The target was DNA primase from Alphaproteobacteria.

Target sequence: MRRASQAHILPILHRLLPDGRIKGSQYFARNPKRNDKSLGSFSVNFKTGQWADFATNDKGGDLISLCAYLHDLSQKESAQRIAQMVGI

Starting binder sequence: QQHHEEEEEELAQAITLALTLAKAAGLMLQDDDEEEEDGEAKAKARRKKRERALRILITAINIIIEALA

Backbone model:
Amino acid sequence: MRRASQAHILPILHRLLPDGRIKGSQYFARNPKRNDKSLGSFSVNFKTGQWADFATNDKGGDLISLCAYLHDLSQKESAQRIAQMVGI
Amino acid sequence: QQHHEEEEEELAQAITLALTLAKAAGLMLQDDDEEEEDGEAKAKARRKKRERALRILITAINIIIEALA
């Protein structure tokens, strides 16, 4: 059944963290803010939008906070960035 | 049982995306201080922003509808 396969959270994650890999419900990537050289310390659960960097203990509960963290944006600026990524 | 877990996972992803978009639309509508400028160009820009926020909300609703189909 492919009804939910048209939901497109993964293209947003790819835009935010282009070097990531999928493992189960997790999108693992390098943290671009600290010149991370190893894959896997930064993780996003794309079922919930929760994310964490296990090396620094930075974390958040949604994709808006993720985008804000990655690009040093306000919540409003991050919201606008997310809307641009989905083509709205 | 595994079938149920896969469907629940895909539904959860769709709901998470829709909630993200709804939050984004709400944050975009918090620009009340732009009304202080009172220009026709500013009124037009405010209208476009509201239209975009509405379009985002409609997109969020459609994501949920497709996930339930």

All structures and changes in binding described here were predicted by computation, and none was measured.

## Mutant 1

R52->Y, in the binder's second helix, was predicted to boost binding. The arginine had only grazed the target, whereas the tyrosine lay against target A83 and I88 and hydrogen-bonded to the I88 backbone. An aromatic ring probably suited this nonpolar patch better than a flexible, charged chain. The mutant replaced the starting design as the parent, the best design so far and the basis for further mutations.

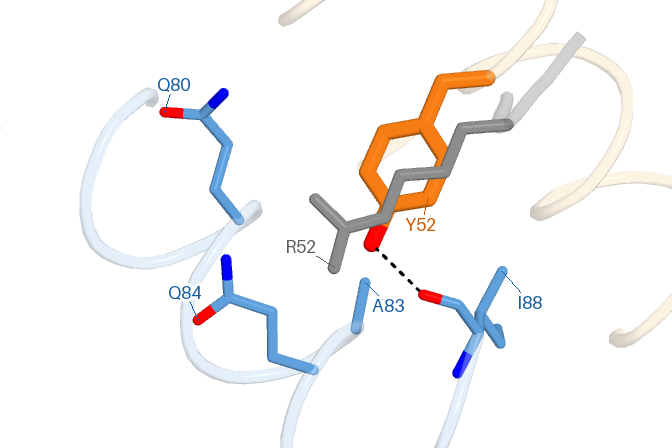
R52->Y near target Q80, A83, Q84 and I88, with the old side chain in gray, the new one in orange and target residues in blue. Each close-up shows one of several predicted models, with close polar atoms joined by dashes; the discussion ignores those that don't recur across predictions.

## Mutant 2

L17->F in the first helix and I63->V in the second together came out behind in the prediction. The phenylalanine kept target H8 and traded A7 for I9, I12 and V86, while the shorter valine also lost A7. Binder L21, M28 and I56 each gave up a contact, so the ring may have displaced its neighbors, though the two mutations were not separated. The parent was retained.

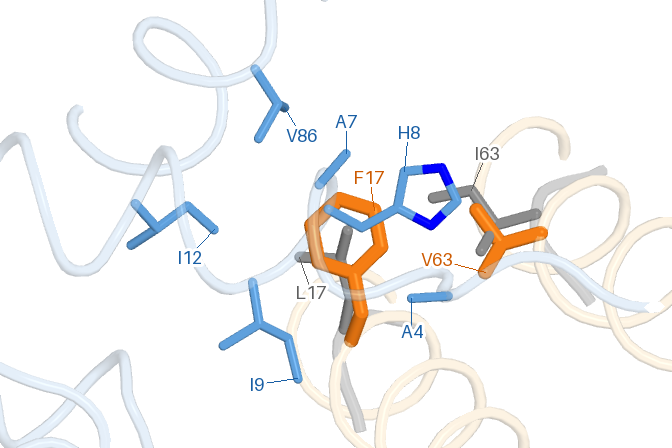
L17->F and I63->V with target A4, A7, H8, I9, I12 and V86.

## Mutant 3

L21->F, in the first helix, was computed to be unfavorable and was dropped. Leucine and phenylalanine both touched target V86 and I88, and binder Q13 gained a contact with target I9. The contacts did not explain the decline, although a rigid ring may have fitted less comfortably than leucine.

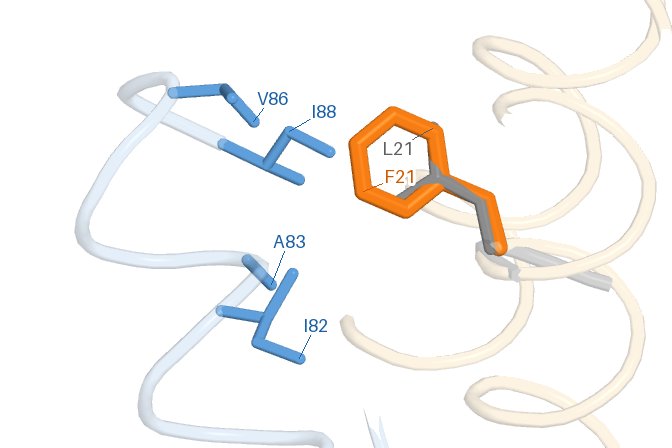
L21->F beside target I82, A83, V86 and I88.

## Mutant 4

Q13->M in the first helix, paired with K49->R in the second, was predicted to be helpful. The glutamine had rested on target F46, and methionine extended this to H8, I9 and L10, a largely hydrophobic surface suited to its flexible, nonpolar chain. Binder K49 had sat near the similarly charged target K76, whereas arginine stayed clear of the target. Binder E10 and Q30 also gained hydrogen bonds to target H8 and K76, respectively. Better burial, reduced repulsion or both could have been responsible. This mutant became the parent.

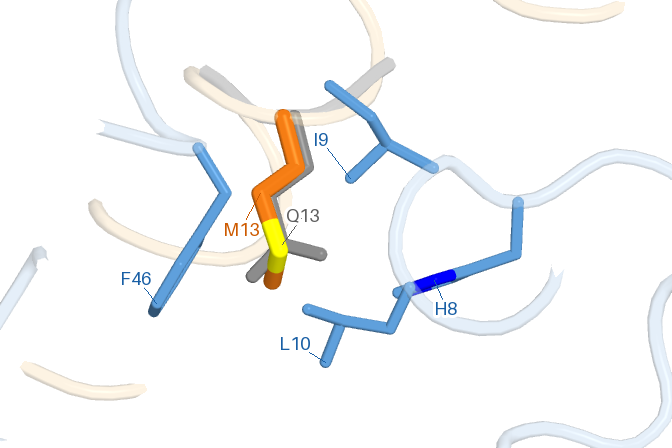
Q13->M with target H8, I9, L10 and F46.

## Mutant 5

The combination of L21->Y, L27->F, T59->V and I63->M was predicted to diminish binding sharply. In the first helix, Y21 still met target V86, and F27 added target K76 to the leucine's contacts. In the second, V59 kept target I88, but M63 lost target A7. Binder M13 also slipped off target I9 and L10, and binder E10 lost its bond to target H8. The larger rings may have disturbed the seating of the first helix, but no single cause was isolated. None of the mutations was kept.

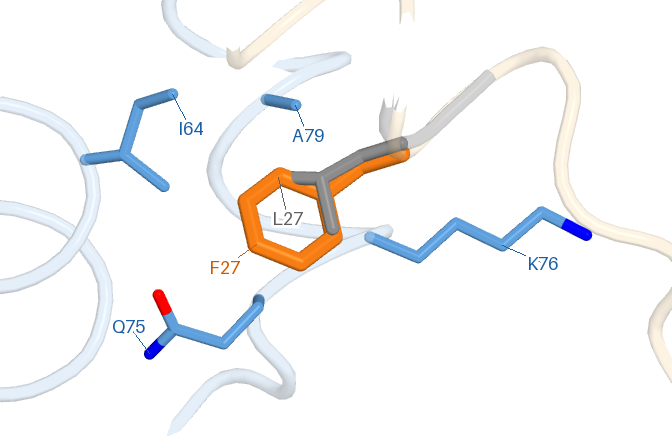
L27->F among target I64, Q75, K76 and A79.

## Mutant 6

A24->V, in the first helix, was predicted to be harmful and was discarded. Alanine had touched target A79, and valine reached I64 and I82 as well. However, binder L21, K23 and I56 lost their packing against target V86, D62 and A83, respectively. The branched side chain probably acted as a wedge at a point of close approach.

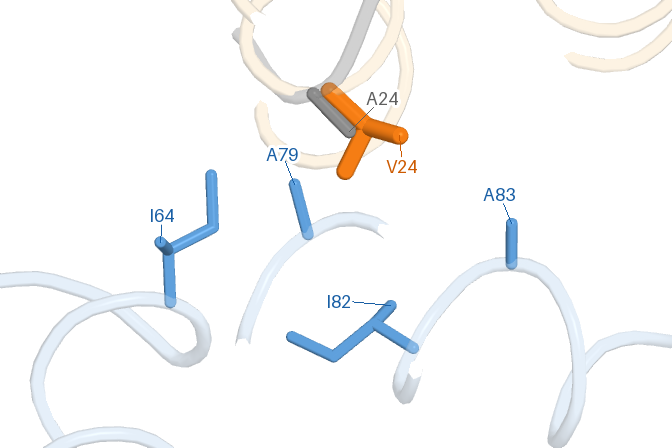
A24->V facing target I64, A79, I82 and A83.

## Mutant 7

E9->D and E66->D left predicted binding essentially unchanged, and the parent stood. Either acid at position 9, in the first helix, formed a salt bridge with target K47, suggesting some freedom in chain length. Position 66, near the end of the second helix, only brushed the target around S5 in both designs.

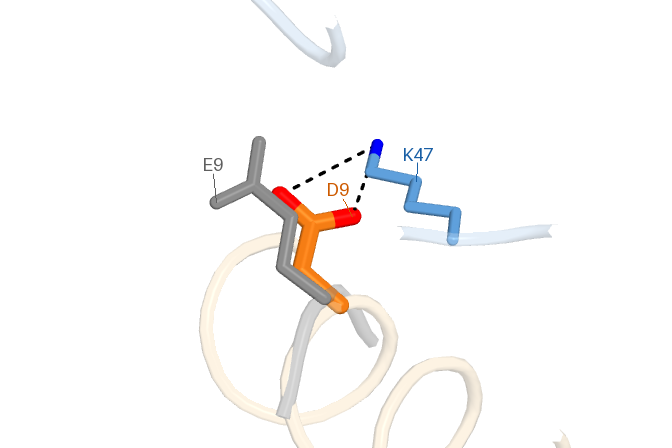
E9->D next to target K47.

## Mutant 8

E10->Q in the first helix and D32->N in the connecting loop were computed to be neutral and were not adopted. Glutamine preserved the hydrogen bond to target H8 but gave up the salt bridge with target R3. Position 32 remained marginal to target K76. Neither negative charge appeared essential, perhaps because exposed ion pairs gain little in water.

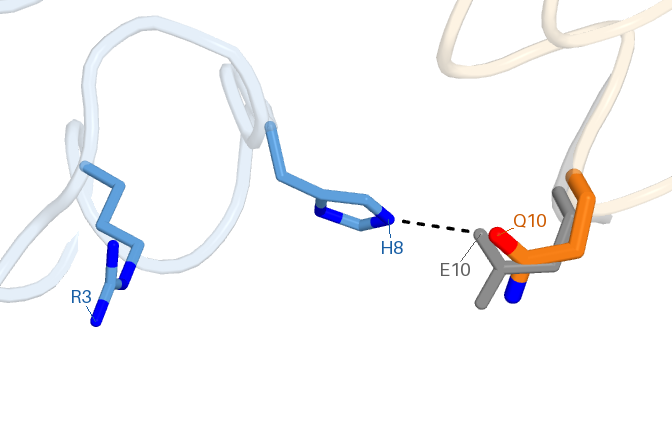
E10->Q with target R3 and H8.

## Mutant 9

L54->S, in the second helix, was predicted to be harmless. Neither side chain made a lasting contact with the target, which probably explained the tolerance of so large a change in size and polarity. The parent kept its leucine.

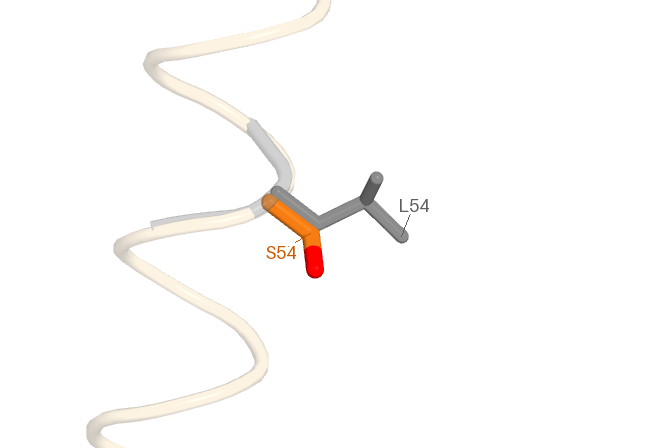
L54->S, with no target residue close enough to be drawn.

## Mutant 10

Together, M13->E, Y52->L, R55->W and I56->W came out far behind in the prediction. E13 hydrogen-bonded to target H8 and touched I9 but abandoned L10 and F46. In the second helix, L52 lost the tyrosine's hold on target A83 and I88, W55 found no partner, and W56 exchanged target I88 for Q80. A charge beside a hydrophobic surface and the uncovering of target I88 were both plausible costs, though their shares were unknown. The set was rejected.

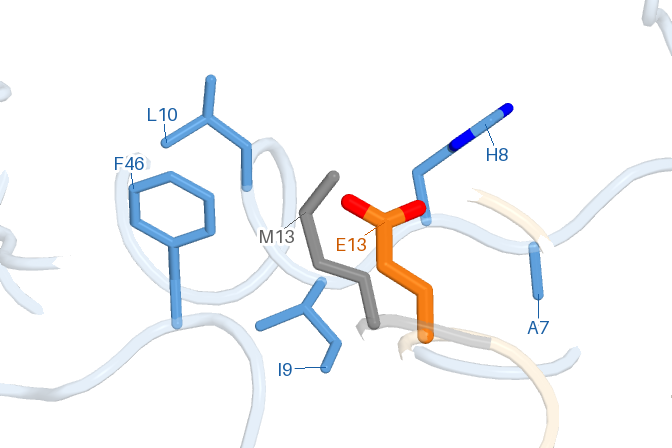
M13->E near target A7, H8, I9, L10 and F46.

## Mutant 11

T16->N and K23->R, both in the first helix, made no appreciable difference to predicted binding. Asparagine moved a hydrogen bond from the backbone of target K47 to that of F46 and lost contact with T48. Arginine kept the salt bridge to target D62 and added a hydrogen bond to Q75. Binder Y52, meanwhile, lost its bond to the target I88 backbone. The parent was unchanged.

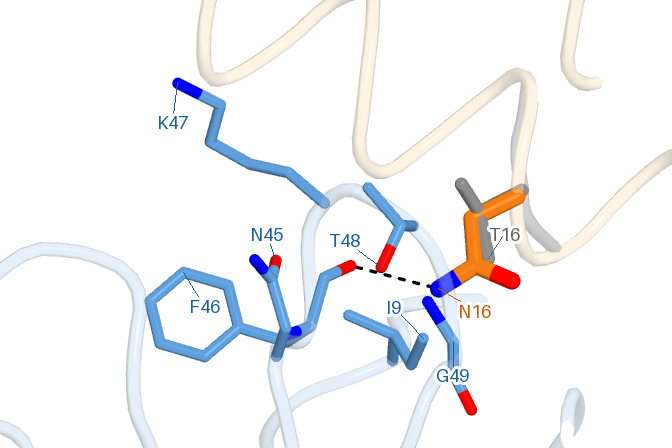
T16->N with target I9 and N45 through G49.

## Mutant 12

K23->R alone was also computed to be neutral and did not replace the parent. Like lysine, arginine paired with target D62 and lay against I64. Its longer chain reached target Q75, and binder R55 bonded to the target I88 backbone, but these additions brought no clear predicted benefit.

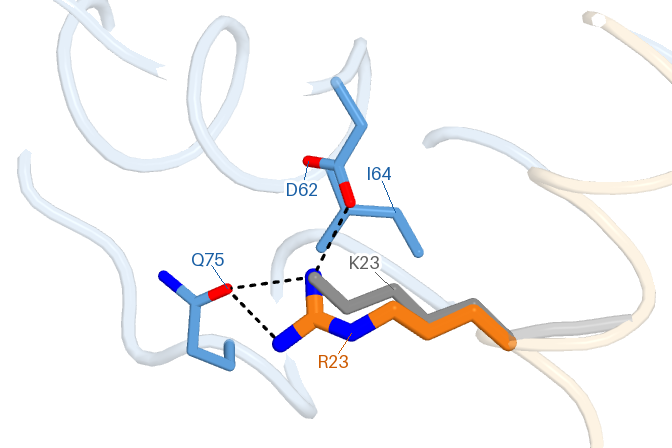
K23->R with target D62, I64 and Q75.

## Mutant 13

T16->N by itself came out level with the parent in the prediction and was set aside. Contacts with target I9, K47 and T48 persisted, and the backbone hydrogen bond again moved from target K47 to F46. The two small polar side chains appeared to be equivalent ways of engaging this target loop.

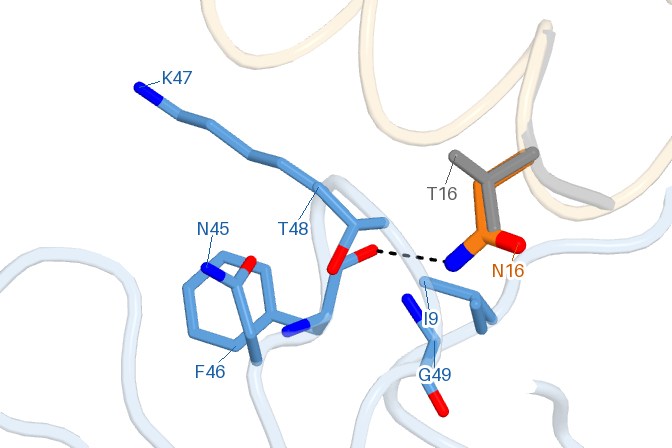
T16->N beside target I9, F46, K47 and T48.

## Mutant 14

T16->N and K23->R, combined with D31->P and D33->P in the binder loop, were computed to be favorable. N16 and R23 behaved much as in mutant 11. Neither aspartate had held the target in the parent, and of the prolines only P31 skimmed it, at K76. Binder M28 gained target K76, while binder Y52 lost target A83 and its hydrogen bond to I88.

Because the prolines were the only difference from mutant 11, the gain pointed to that pair, at least in this background. They may have stiffened the loop or relieved repulsion within its run of acidic residues. All four mutations entered the new parent.

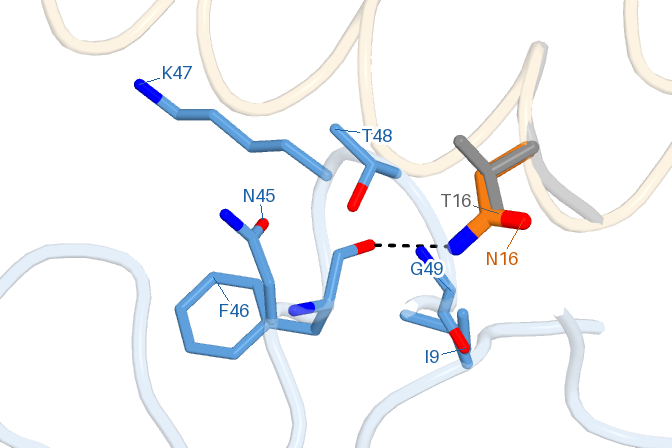
T16->N against the target loop from N45 to G49, with target I9.

## Mutant 15

L17->S with I56->L was predicted to diminish binding greatly. Serine kept target H8 and hydrogen-bonded to the I9 backbone but lost A7, and binder E10 and M13 both let go of target H8. L56 touched target A83 and I88, as isoleucine had. Loss of hydrophobic bulk at position 17 was a plausible cause, although a poorer fit at 56 could not be excluded. The parent was retained.

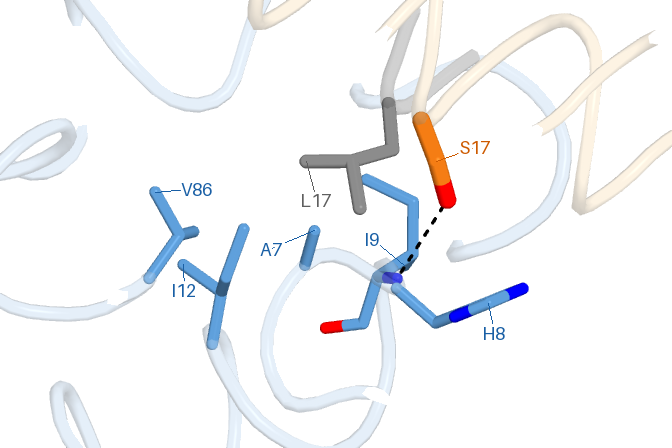
L17->S near target A7, H8, I9, I12 and V86.

## Mutant 16

L21->F, made in the newer parent, again came out behind in the prediction and was dropped. The ring added target I12 to the existing V86 contact, but the binder moved on the target. Binder E9, E10 and A12 lost interactions with target F46, H8 and K47, respectively, and new ones formed, including with target R3 and S5. As in mutant 3, the site seemed better shaped for leucine.

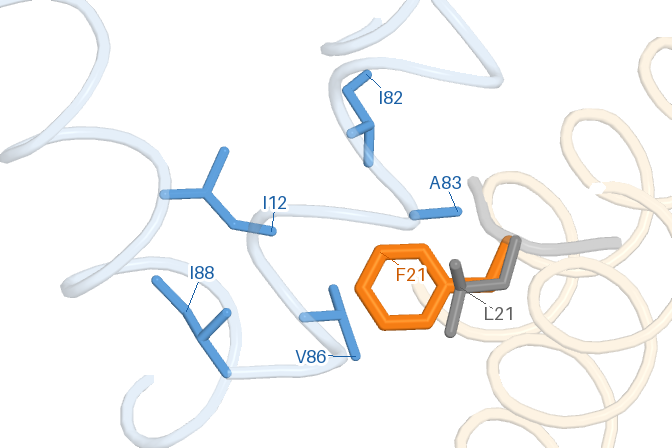
L21->F with target I12, I82, A83, V86 and I88.

## Mutant 17

T20->E, R23->Y, I56->V and T59->Y were jointly computed to be strongly unfavorable. E20 left target I64 for L63 and D62, bonding to the L63 backbone but placing one acid beside another. Y23 kept target I64 but lost the D62 salt bridge and the Q75 hydrogen bond. V56 lost target A83, while Y59 spread from target I88 to H8 and V86. Poorer charge matching around target D62 may have contributed, but the effects were not separable. The mutant was rejected.

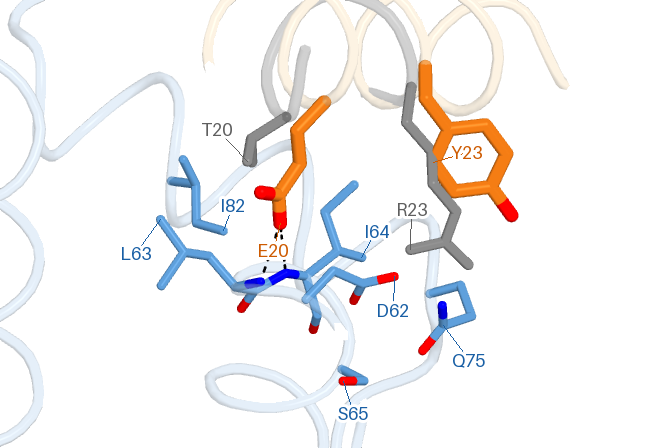
T20->E and R23->Y with target D62, L63, I64, S65, Q75 and I82.

## Final design

Mutant 14 was the best design overall and came out far ahead of the start in the prediction, with a confidently modelled interface. It carried Q13->M, T16->N, K23->R, D31->P, D33->P, K49->R and R52->Y.

Final binder sequence: QQHHEEEEEELAMAINLALTLARAAGLMLQPDPEEEEDGEAKAKARRKRREYALRILITAINIIIEALA

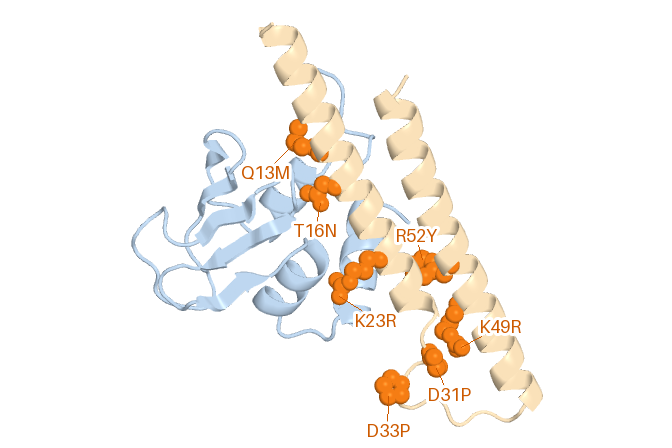
The final complex, with the target in pale blue, the binder in pale orange and side chains that differ from the start as orange spheres.

The predictions favored a closely fitted, largely hydrophobic face on the binder's first helix. It placed methionine at 13 against target H8, I9, L10 and F46, leucine at 17 against target A7 and H8, and leucine at 21 against target V86. A small alanine at 24 faced target A79, with binder T20, L27 and M28 covering the surface around target I64 and A79. On the second helix, tyrosine at 52 was preferred to arginine and joined binder I56 and T59 around target I88, while binder I63 met target A7.

Polar positions were more forgiving. Either acid served at 9 opposite target K47, glutamate or glutamine at 10 opposite target H8, threonine or asparagine at 16 against the target backbone, and lysine or arginine at 23 opposite target D62. Prolines at 31 and 33 were favored as a pair, despite scarcely meeting the target.

The clearest things to avoid were phenylalanine at 21 and valine at 24, each predicted to be harmful alone even when it touched more of the target. On weaker evidence from combined mutations, the predictions also disfavored a charge at 13, an acid at 20, loss of the positive charge at 23, and replacement of L17, I56 or I63.